User: The target is a carboxymuconolactone decarboxylase family protein from Actinomycetota, possibly a single domain of it: MGAAMAENGEKVMGRFLGAENVERGQAFLEALDPELHRYVIEFVYGQVYSGDVLDPKTRALCTVAMLACLDQQLQLAVYARSARRLGASEDEIREVLRQVAVYGGFPCAWNALATMKRALANAPDISA

The starting binder is a nanobody: EVQLVESGGGLVQAGGSLRLSCVASGIINSLDAAAWYRQPPGNERDWVATIYLDVPVYADSVKGRFTVSRDNAKNTLYLQMNSLEPEDTATYYCWDQFSDIWGQGTLVTVSS

Predicted starting complex, target first:
Amino acid sequence: MGAAMAENGEKVMGRFLGAENVERGQAFLEALDPELHRYVIEFVYGQVYSGDVLDPKTRALCTVAMLACLDQQLQLAVYARSARRLGASEDEIREVLRQVAVYGGFPCAWNALATMKRALANAPDISA
Amino acid sequence: EVQLVESGGGLVQAGGSLRLSCVASGIINSLDAAAWYRQPPGNERDWVATIYLDVPVYADSVKGRFTVSRDNAKNTLYLQMNSLEPEDTATYYCWDQFSDIWGQGTLVTVSS
């Protein structure tokens, strides 16, 4: 039961973050806290992010909006790249971050736009 | 454009020490979440140490021997490597999590 859930969680995590990033990131998270790492694999990816009502691109854009509003810049960088992997354009991500100003406030929106620029530095030009 | 530059690698005898530096510039204006990885000859790139919100975390193989640290004023990440062993021979890479940018690497060779 737990082994099957962990395998599903790793597969789903790979879908959002890229297989190579899952492999590299897990050693750090395991070293930081094995129990919280297990919850991320089994609950976050194995259950919540395994839902199929939202397509993965939509789910990633929602995640970007939530992290931006919460001013969680490190995780926002990860999910901006995830959204790109799943087919979101840089313009779509920028549009989501403008909406952050309405409910997260302008400081959160400006922080998130700066983080997006840094997170996507190896991607096509995102400037206007 | 190179935005992470590692230095300090070289040849050292077993039991010796080296200090690696990684200087960030350009879009990488801080190293709040940054890491060292190493690639032994003919092998995959392995995680060595991370600094995350000023908290260092280490791979088991280097605990007690290596220390990662950061100098905000110099925008530099350091790796102090003590009690070096031949299996520590590798190219060492600096990685910035925010930008997902890697440095070009610095070679460390530990002779017996």

Where do they meet?

Reply: On a mostly helical surface of the target, where hydrophobic residues such as F28, L74 and V78 lie among the arginines R24, R81 and R118. The nanobody uses all three CDRs, plus framework residues such as Y37 and W47. Numbering runs sequentially along each chain and follows no antibody scheme. All structures and binding effects here come from computation, not measurement.

User: The first candidate has Q97E, in the nanobody's CDR3. What happens?

Reply: Q97E is expected to enhance affinity. Glutamine offers only a backbone hydrogen bond to target R81. Glutamate keeps it, forms a salt bridge with target R24 and packs against L74 and V78. Binder Y37 also gains a hydrogen bond to R24, while binder S30 loses its bonds to target R118. A negative charge appears to suit this spot beside an arginine. The candidate becomes the parent sequence, against which the next mutation is judged.

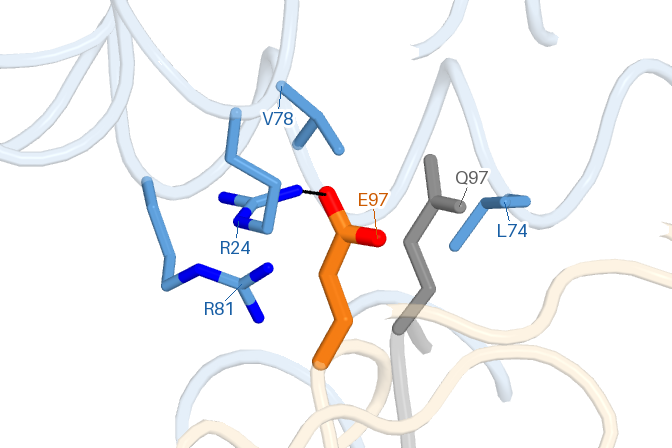
Close-up of Q97E with target R24, L74, V78 and R81, showing the old side chain in gray, the new one in orange and target residues in blue. Only one of the repeated predictions is pictured each time, with dashes for its possible hydrogen bonds; the text counts only contacts that most of the models share.

User: What about another glutamate, A33E in CDR1?

Reply: The modelled interaction gets weaker. Both alanine and glutamate lie against target L74, but the carboxylate finds no charged partner. A larger, charged group is probably a poor fit beside that leucine, and A33 stays.

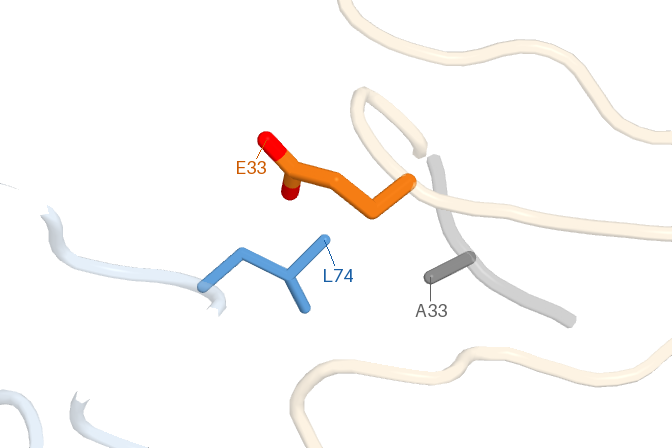
Close-up of A33E with target L74.

User: How does V57I, in CDR2, fare?

Reply: It comes out behind in the prediction. Valine rests on target A27, F28 and A31, whereas isoleucine touches F28 and L32. The pose shifts too: binder Y37 loses its hydrogen bond to target R24, and binder W47 leaves E23 and R24. The extra carbon may push the framework off this helix, so valine is kept.

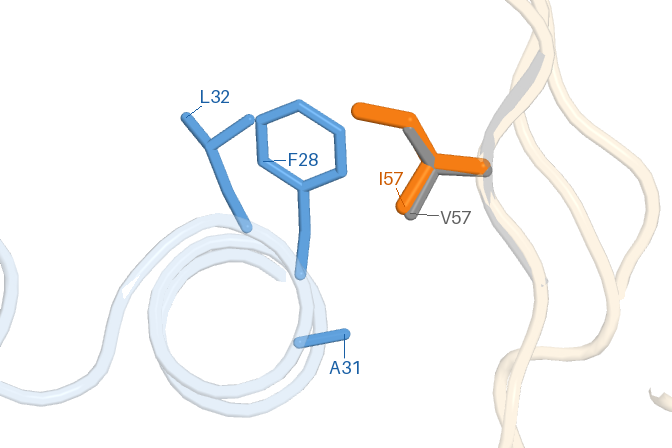
Close-up of V57I with target F28, A31 and L32, the old binder laid onto the new pose.

User: And F98L, in CDR3?

Reply: Predicted binding is essentially unchanged. Phenylalanine packs against target Q73, L74, T115 and R118. Leucine retains L74 and R118, adds A77 and preserves the backbone hydrogen bond to R81. The aromatic ring seems dispensable, but with nothing gained overall, the parent sequence stands.

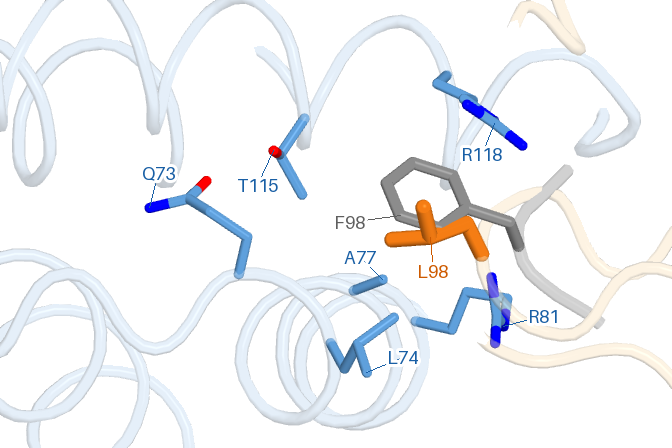
Close-up of F98L with target Q73, L74, A77, R81, T115 and R118.

User: What does the uncharged A33V do?

Reply: It is predicted to weaken binding. Valine meets target L74 just as alanine does, but binder E97 loses its own contact with that leucine. Since glutamate and valine both trail alanine, the likeliest reading is that position 33 has little spare room.

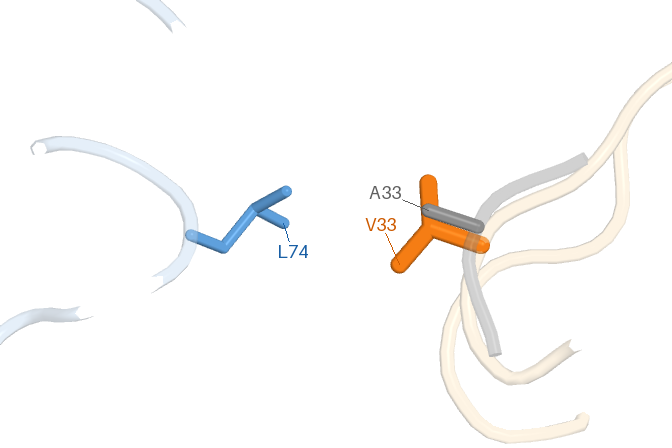
Close-up of A33V with target L74.

User: What comes of D100E, in CDR3?

Reply: This candidate is inferior by the score. Aspartate lies against target R81, and the longer glutamate adds a salt bridge to it. Elsewhere, however, binder W47, T50 and V57 lose contacts with target E23, R24 and A27, respectively. Those losses may outweigh the new ion pair, and D100 remains.

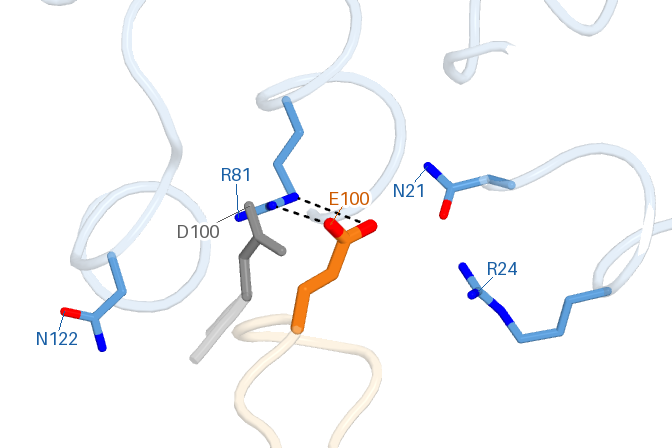
Close-up of D100E with target N21, R24, R81 and N122.

User: Suppose the charge at 97 is reversed, with E97R?

Reply: That is expected to reduce affinity. The salt bridge with target R24 and the packing on L74 and V78 disappear, leaving only the backbone bond to R81. Binder W47 also comes away from target E23 and R24. A positive side chain is probably unwelcome between two target arginines, so glutamate stays.

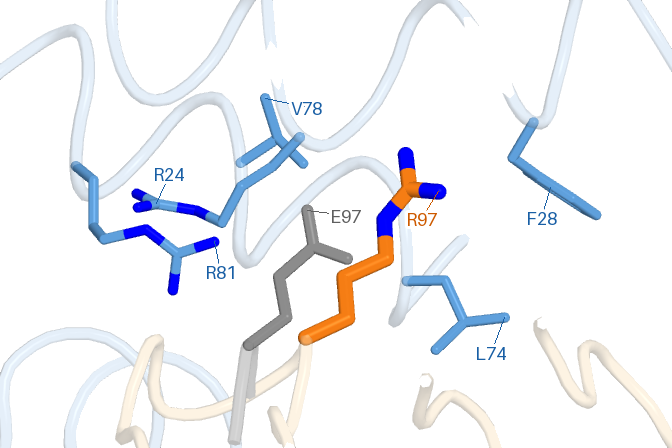
Close-up of E97R with target R24, F28, L74, V78 and R81.

User: What is the effect of S99T, also in CDR3?

Reply: The modelled interaction gets stronger. Serine and threonine both only graze target R81, R118, A119 and N122, so their own contacts don't explain it. Binder N29 gains a hydrogen bond to target R118, and the branched threonine may help settle the loop. The parent sequence now carries Q97E+S99T.

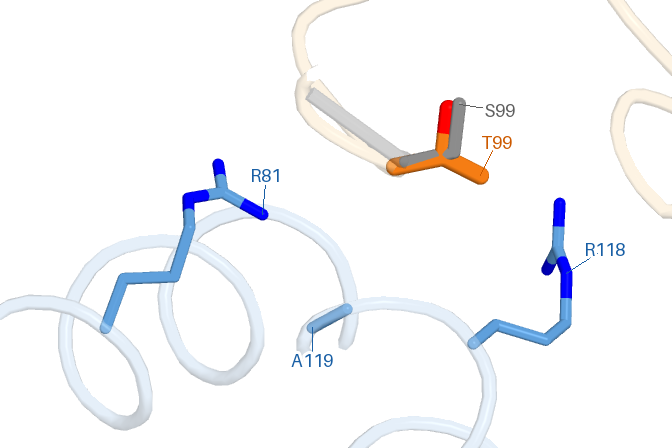
Close-up of S99T with target R81, R118 and A119.

User: And N29D, in CDR1?

Reply: It comes out level in the prediction. Asparagine's hydrogen bond to target R118 becomes a salt bridge, while binder I101 loses contact with target N122. The ion pair may be worth little more than the bond it replaces. The mutation is not carried forward.

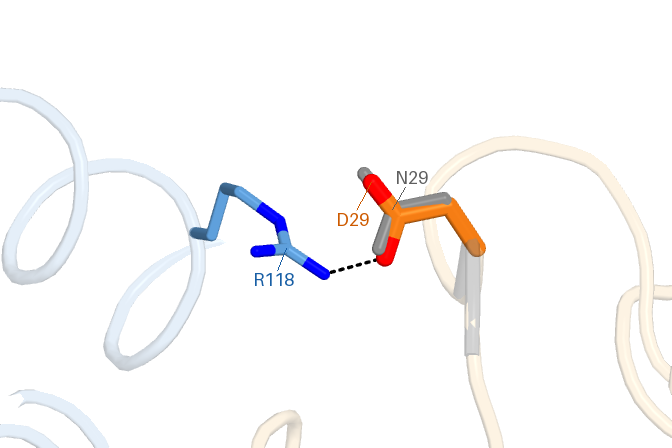
Close-up of N29D with target R118.

User: How about T99R?

Reply: T99R is predicted to weaken binding. Arginine brushes only target R118 and N122, without threonine's light contact with R81 and A119. Binder N29 loses its bond to R118, and binder E97 and I101 lose packing on target V78 and N122. A long, positive side chain plausibly fits badly near the target's arginines.

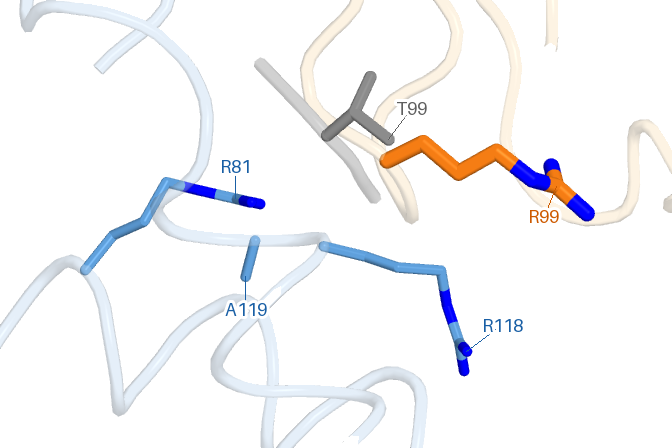
Close-up of T99R with target R81, R118 and A119.

User: And T99I, which is branched like threonine?

Reply: It falls behind in the prediction. Isoleucine makes firmer contact than threonine, packing on target R118 and forming a backbone hydrogen bond to N122, but the bond from binder N29 to R118 goes. Branching alone seems insufficient, and small size or the hydroxyl may matter. Threonine stays.

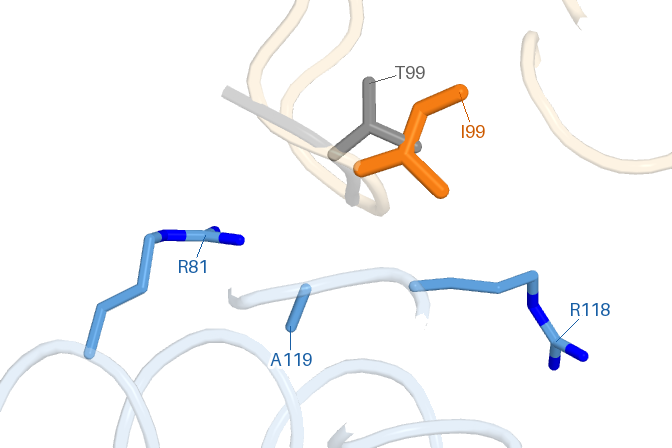
Close-up of T99I with target R81, R118 and A119.

User: What happens with W95L, at the start of CDR3?

Reply: The modelled interaction gets far weaker. Leucine still touches target R24, as tryptophan does, but binder Y37 loses its hydrogen bond to that arginine and binder W47 leaves E23 and R24. A new salt bridge from binder D100 to R24 does not compensate. The broad indole ring probably holds the arginine in place among its other partners, and W95 is retained.

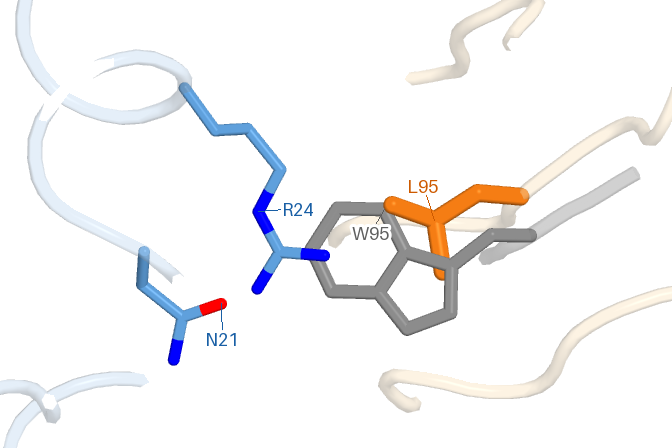
Close-up of W95L with target N21 and R24.

User: What does a hydrophobic residue do at 97, as in E97V?

Reply: It is expected to reduce affinity. Valine keeps the contact with target L74 and the backbone bond to R81, but gives up V78 and the R24 salt bridge. Binder W47 again slips off target E23 and R24. Glutamine, arginine and valine all trail glutamate, which suggests that its negative charge matters.

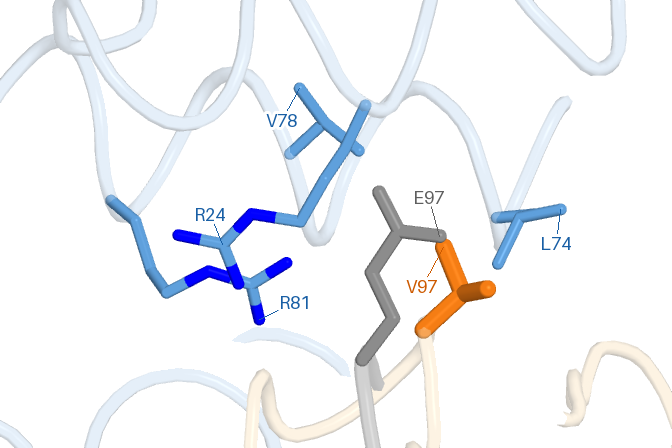
Close-up of E97V with target R24, L74, V78 and R81.

User: How does T99P compare?

Reply: By the score, it is inferior. Proline trades threonine's light contacts for a backbone hydrogen bond to target N122. Binder F98 gains packing on target V78 and R81, but binder N29, A33 and E97 lose their contacts with R118, L74 and V78, respectively. The rigid ring may reshape the loop, and the parent sequence keeps T99.

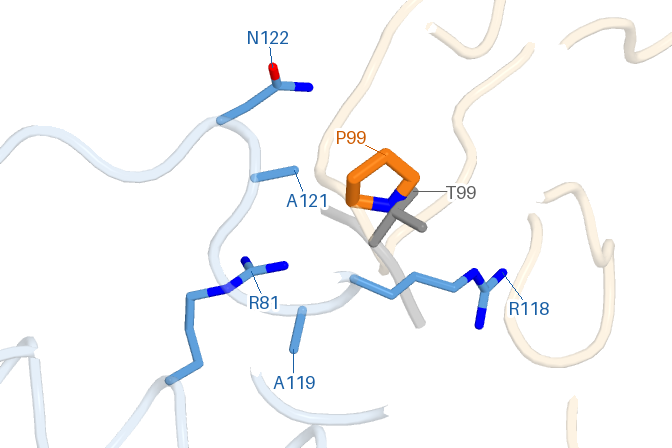
Close-up of T99P with target R81, R118, A119, A121 and N122.

User: What about F98R?

Reply: F98R is predicted to strengthen binding. Phenylalanine touches target Q73, L74, A77, T115 and R118 and bonds to R81 through the backbone, while arginine keeps only L74. Binder L53 gains contact with L74, and binder N29 loses its bond to target R118. These contacts do not account for the improvement. The parent sequence becomes Q97E+F98R+S99T.

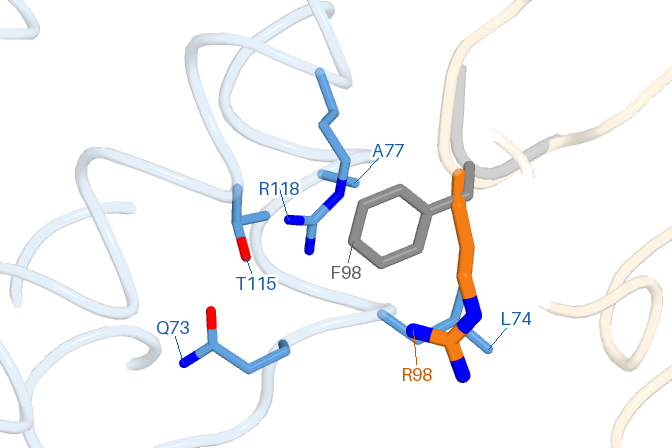
Close-up of F98R with target Q73, L74, A77, T115 and R118.

User: And from there, R98L?

Reply: Leucine comes out behind in the prediction. It keeps arginine's contact with target L74, adds R118 and restores the backbone bond to R81, and binder N29 bonds to R118 again. The result agrees with leucine's earlier tie with phenylalanine, though the contacts offer no reason for it. R98 stays.

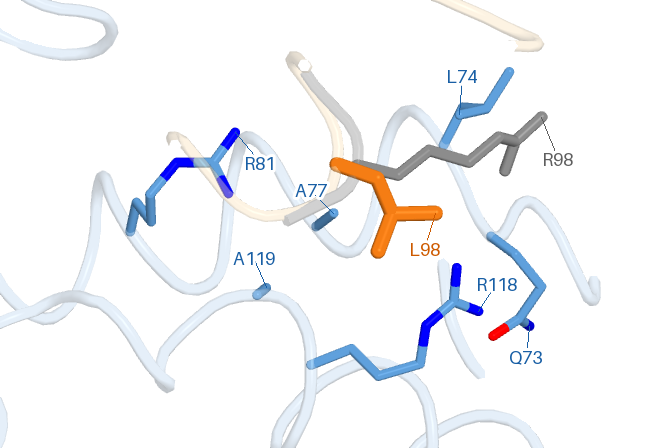
Close-up of R98L with target Q73, L74, A77, R81, R118 and A119.

User: What does Y52Q do, in CDR2?

Reply: This candidate is superior by the score. Glutamine packs on target F28 and L74 as tyrosine does, though without the hydrogen bond to Q75. Binder L53 moves from target L74 to F28, and binder E97 regains contact with L74. The slimmer side chain may let its neighbours fit better around this hydrophobic patch. Y52Q joins the parent sequence.

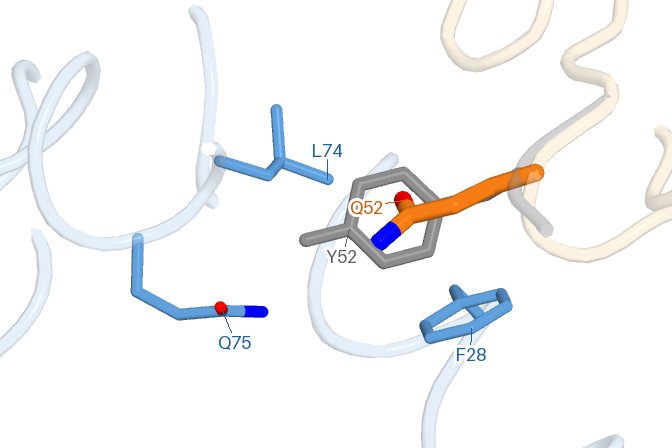
Close-up of Y52Q with target F28, L74 and Q75.

User: How about N29W, in CDR1?

Reply: It is expected to reduce affinity. In this background, neither asparagine nor tryptophan holds a lasting contact with the target, so the interface gives no clear explanation. The bulky ring might disturb CDR1 itself. N29 is kept.

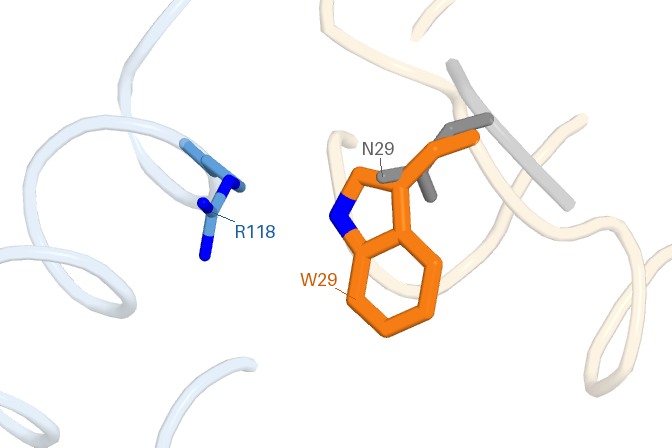
Close-up of N29W with target R118.

User: And R98L again, now alongside Q52?

Reply: This time the modelled interaction is about as strong as before. Both residues make the backbone bond to target R81, which arginine has regained in this parent sequence. Leucine packs on R118 in place of L74, and binder I101 loses contact with target N122. Arginine's advantage seems to depend on the surrounding sequence, and the parent sequence is unchanged.

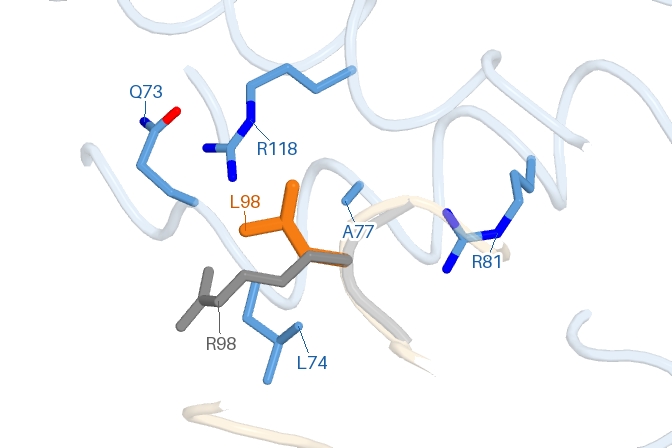
Close-up of R98L with target Q73, L74, A77, R81 and R118.

User: Which design is best overall?

Reply: The one with Y52Q+Q97E+F98R+S99T, which comes out far ahead of the start in the prediction and has a confidently modelled interface: EVQLVESGGGLVQAGGSLRLSCVASGIINSLDAAAWYRQPPGNERDWVATIQLDVPVYADSVKGRFTVSRDNAKNTLYLQMNSLEPEDTATYYCWDERTDIWGQGTLVTVSS

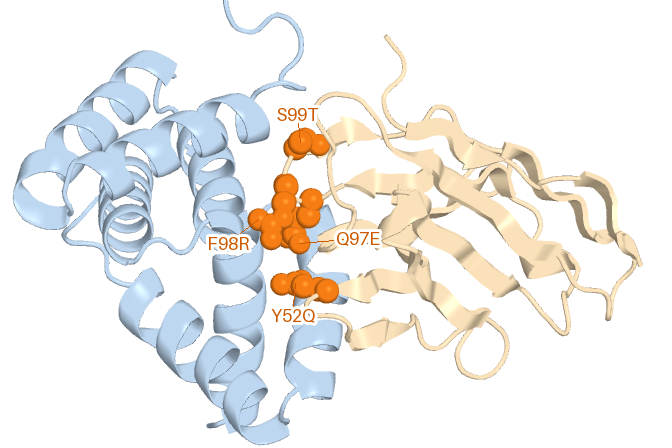
The whole final complex, with the target in pale blue, the binder in pale orange and the side chains that differ from the start as orange spheres.

User: So what does this target want from a binder?

Reply: The predictions favor a close fit around target R24: tryptophan at binder position 95 to pack against it, glutamate at 97 to pair with its charge, and framework Y37 and W47 in support. On the hydrophobic patch of target A27, F28 and L74, they favor modest side chains in the binder, namely alanine at 33, glutamine at 52 and valine at 57. Near target R81 and R118, they prefer the small, polar threonine at binder position 99 and aspartate at 100. Position 98 is more tolerant, with arginine ahead of or level with leucine, depending on the background.

They argue against shrinking W95, removing the negative charge at 97, enlarging 33 or 57, and placing tryptophan at 29 or a larger side chain or proline at 99. An added salt bridge is no guarantee of better predicted binding, as those from 29 and 100 bring no gain, so each new contact has to be weighed against what it displaces.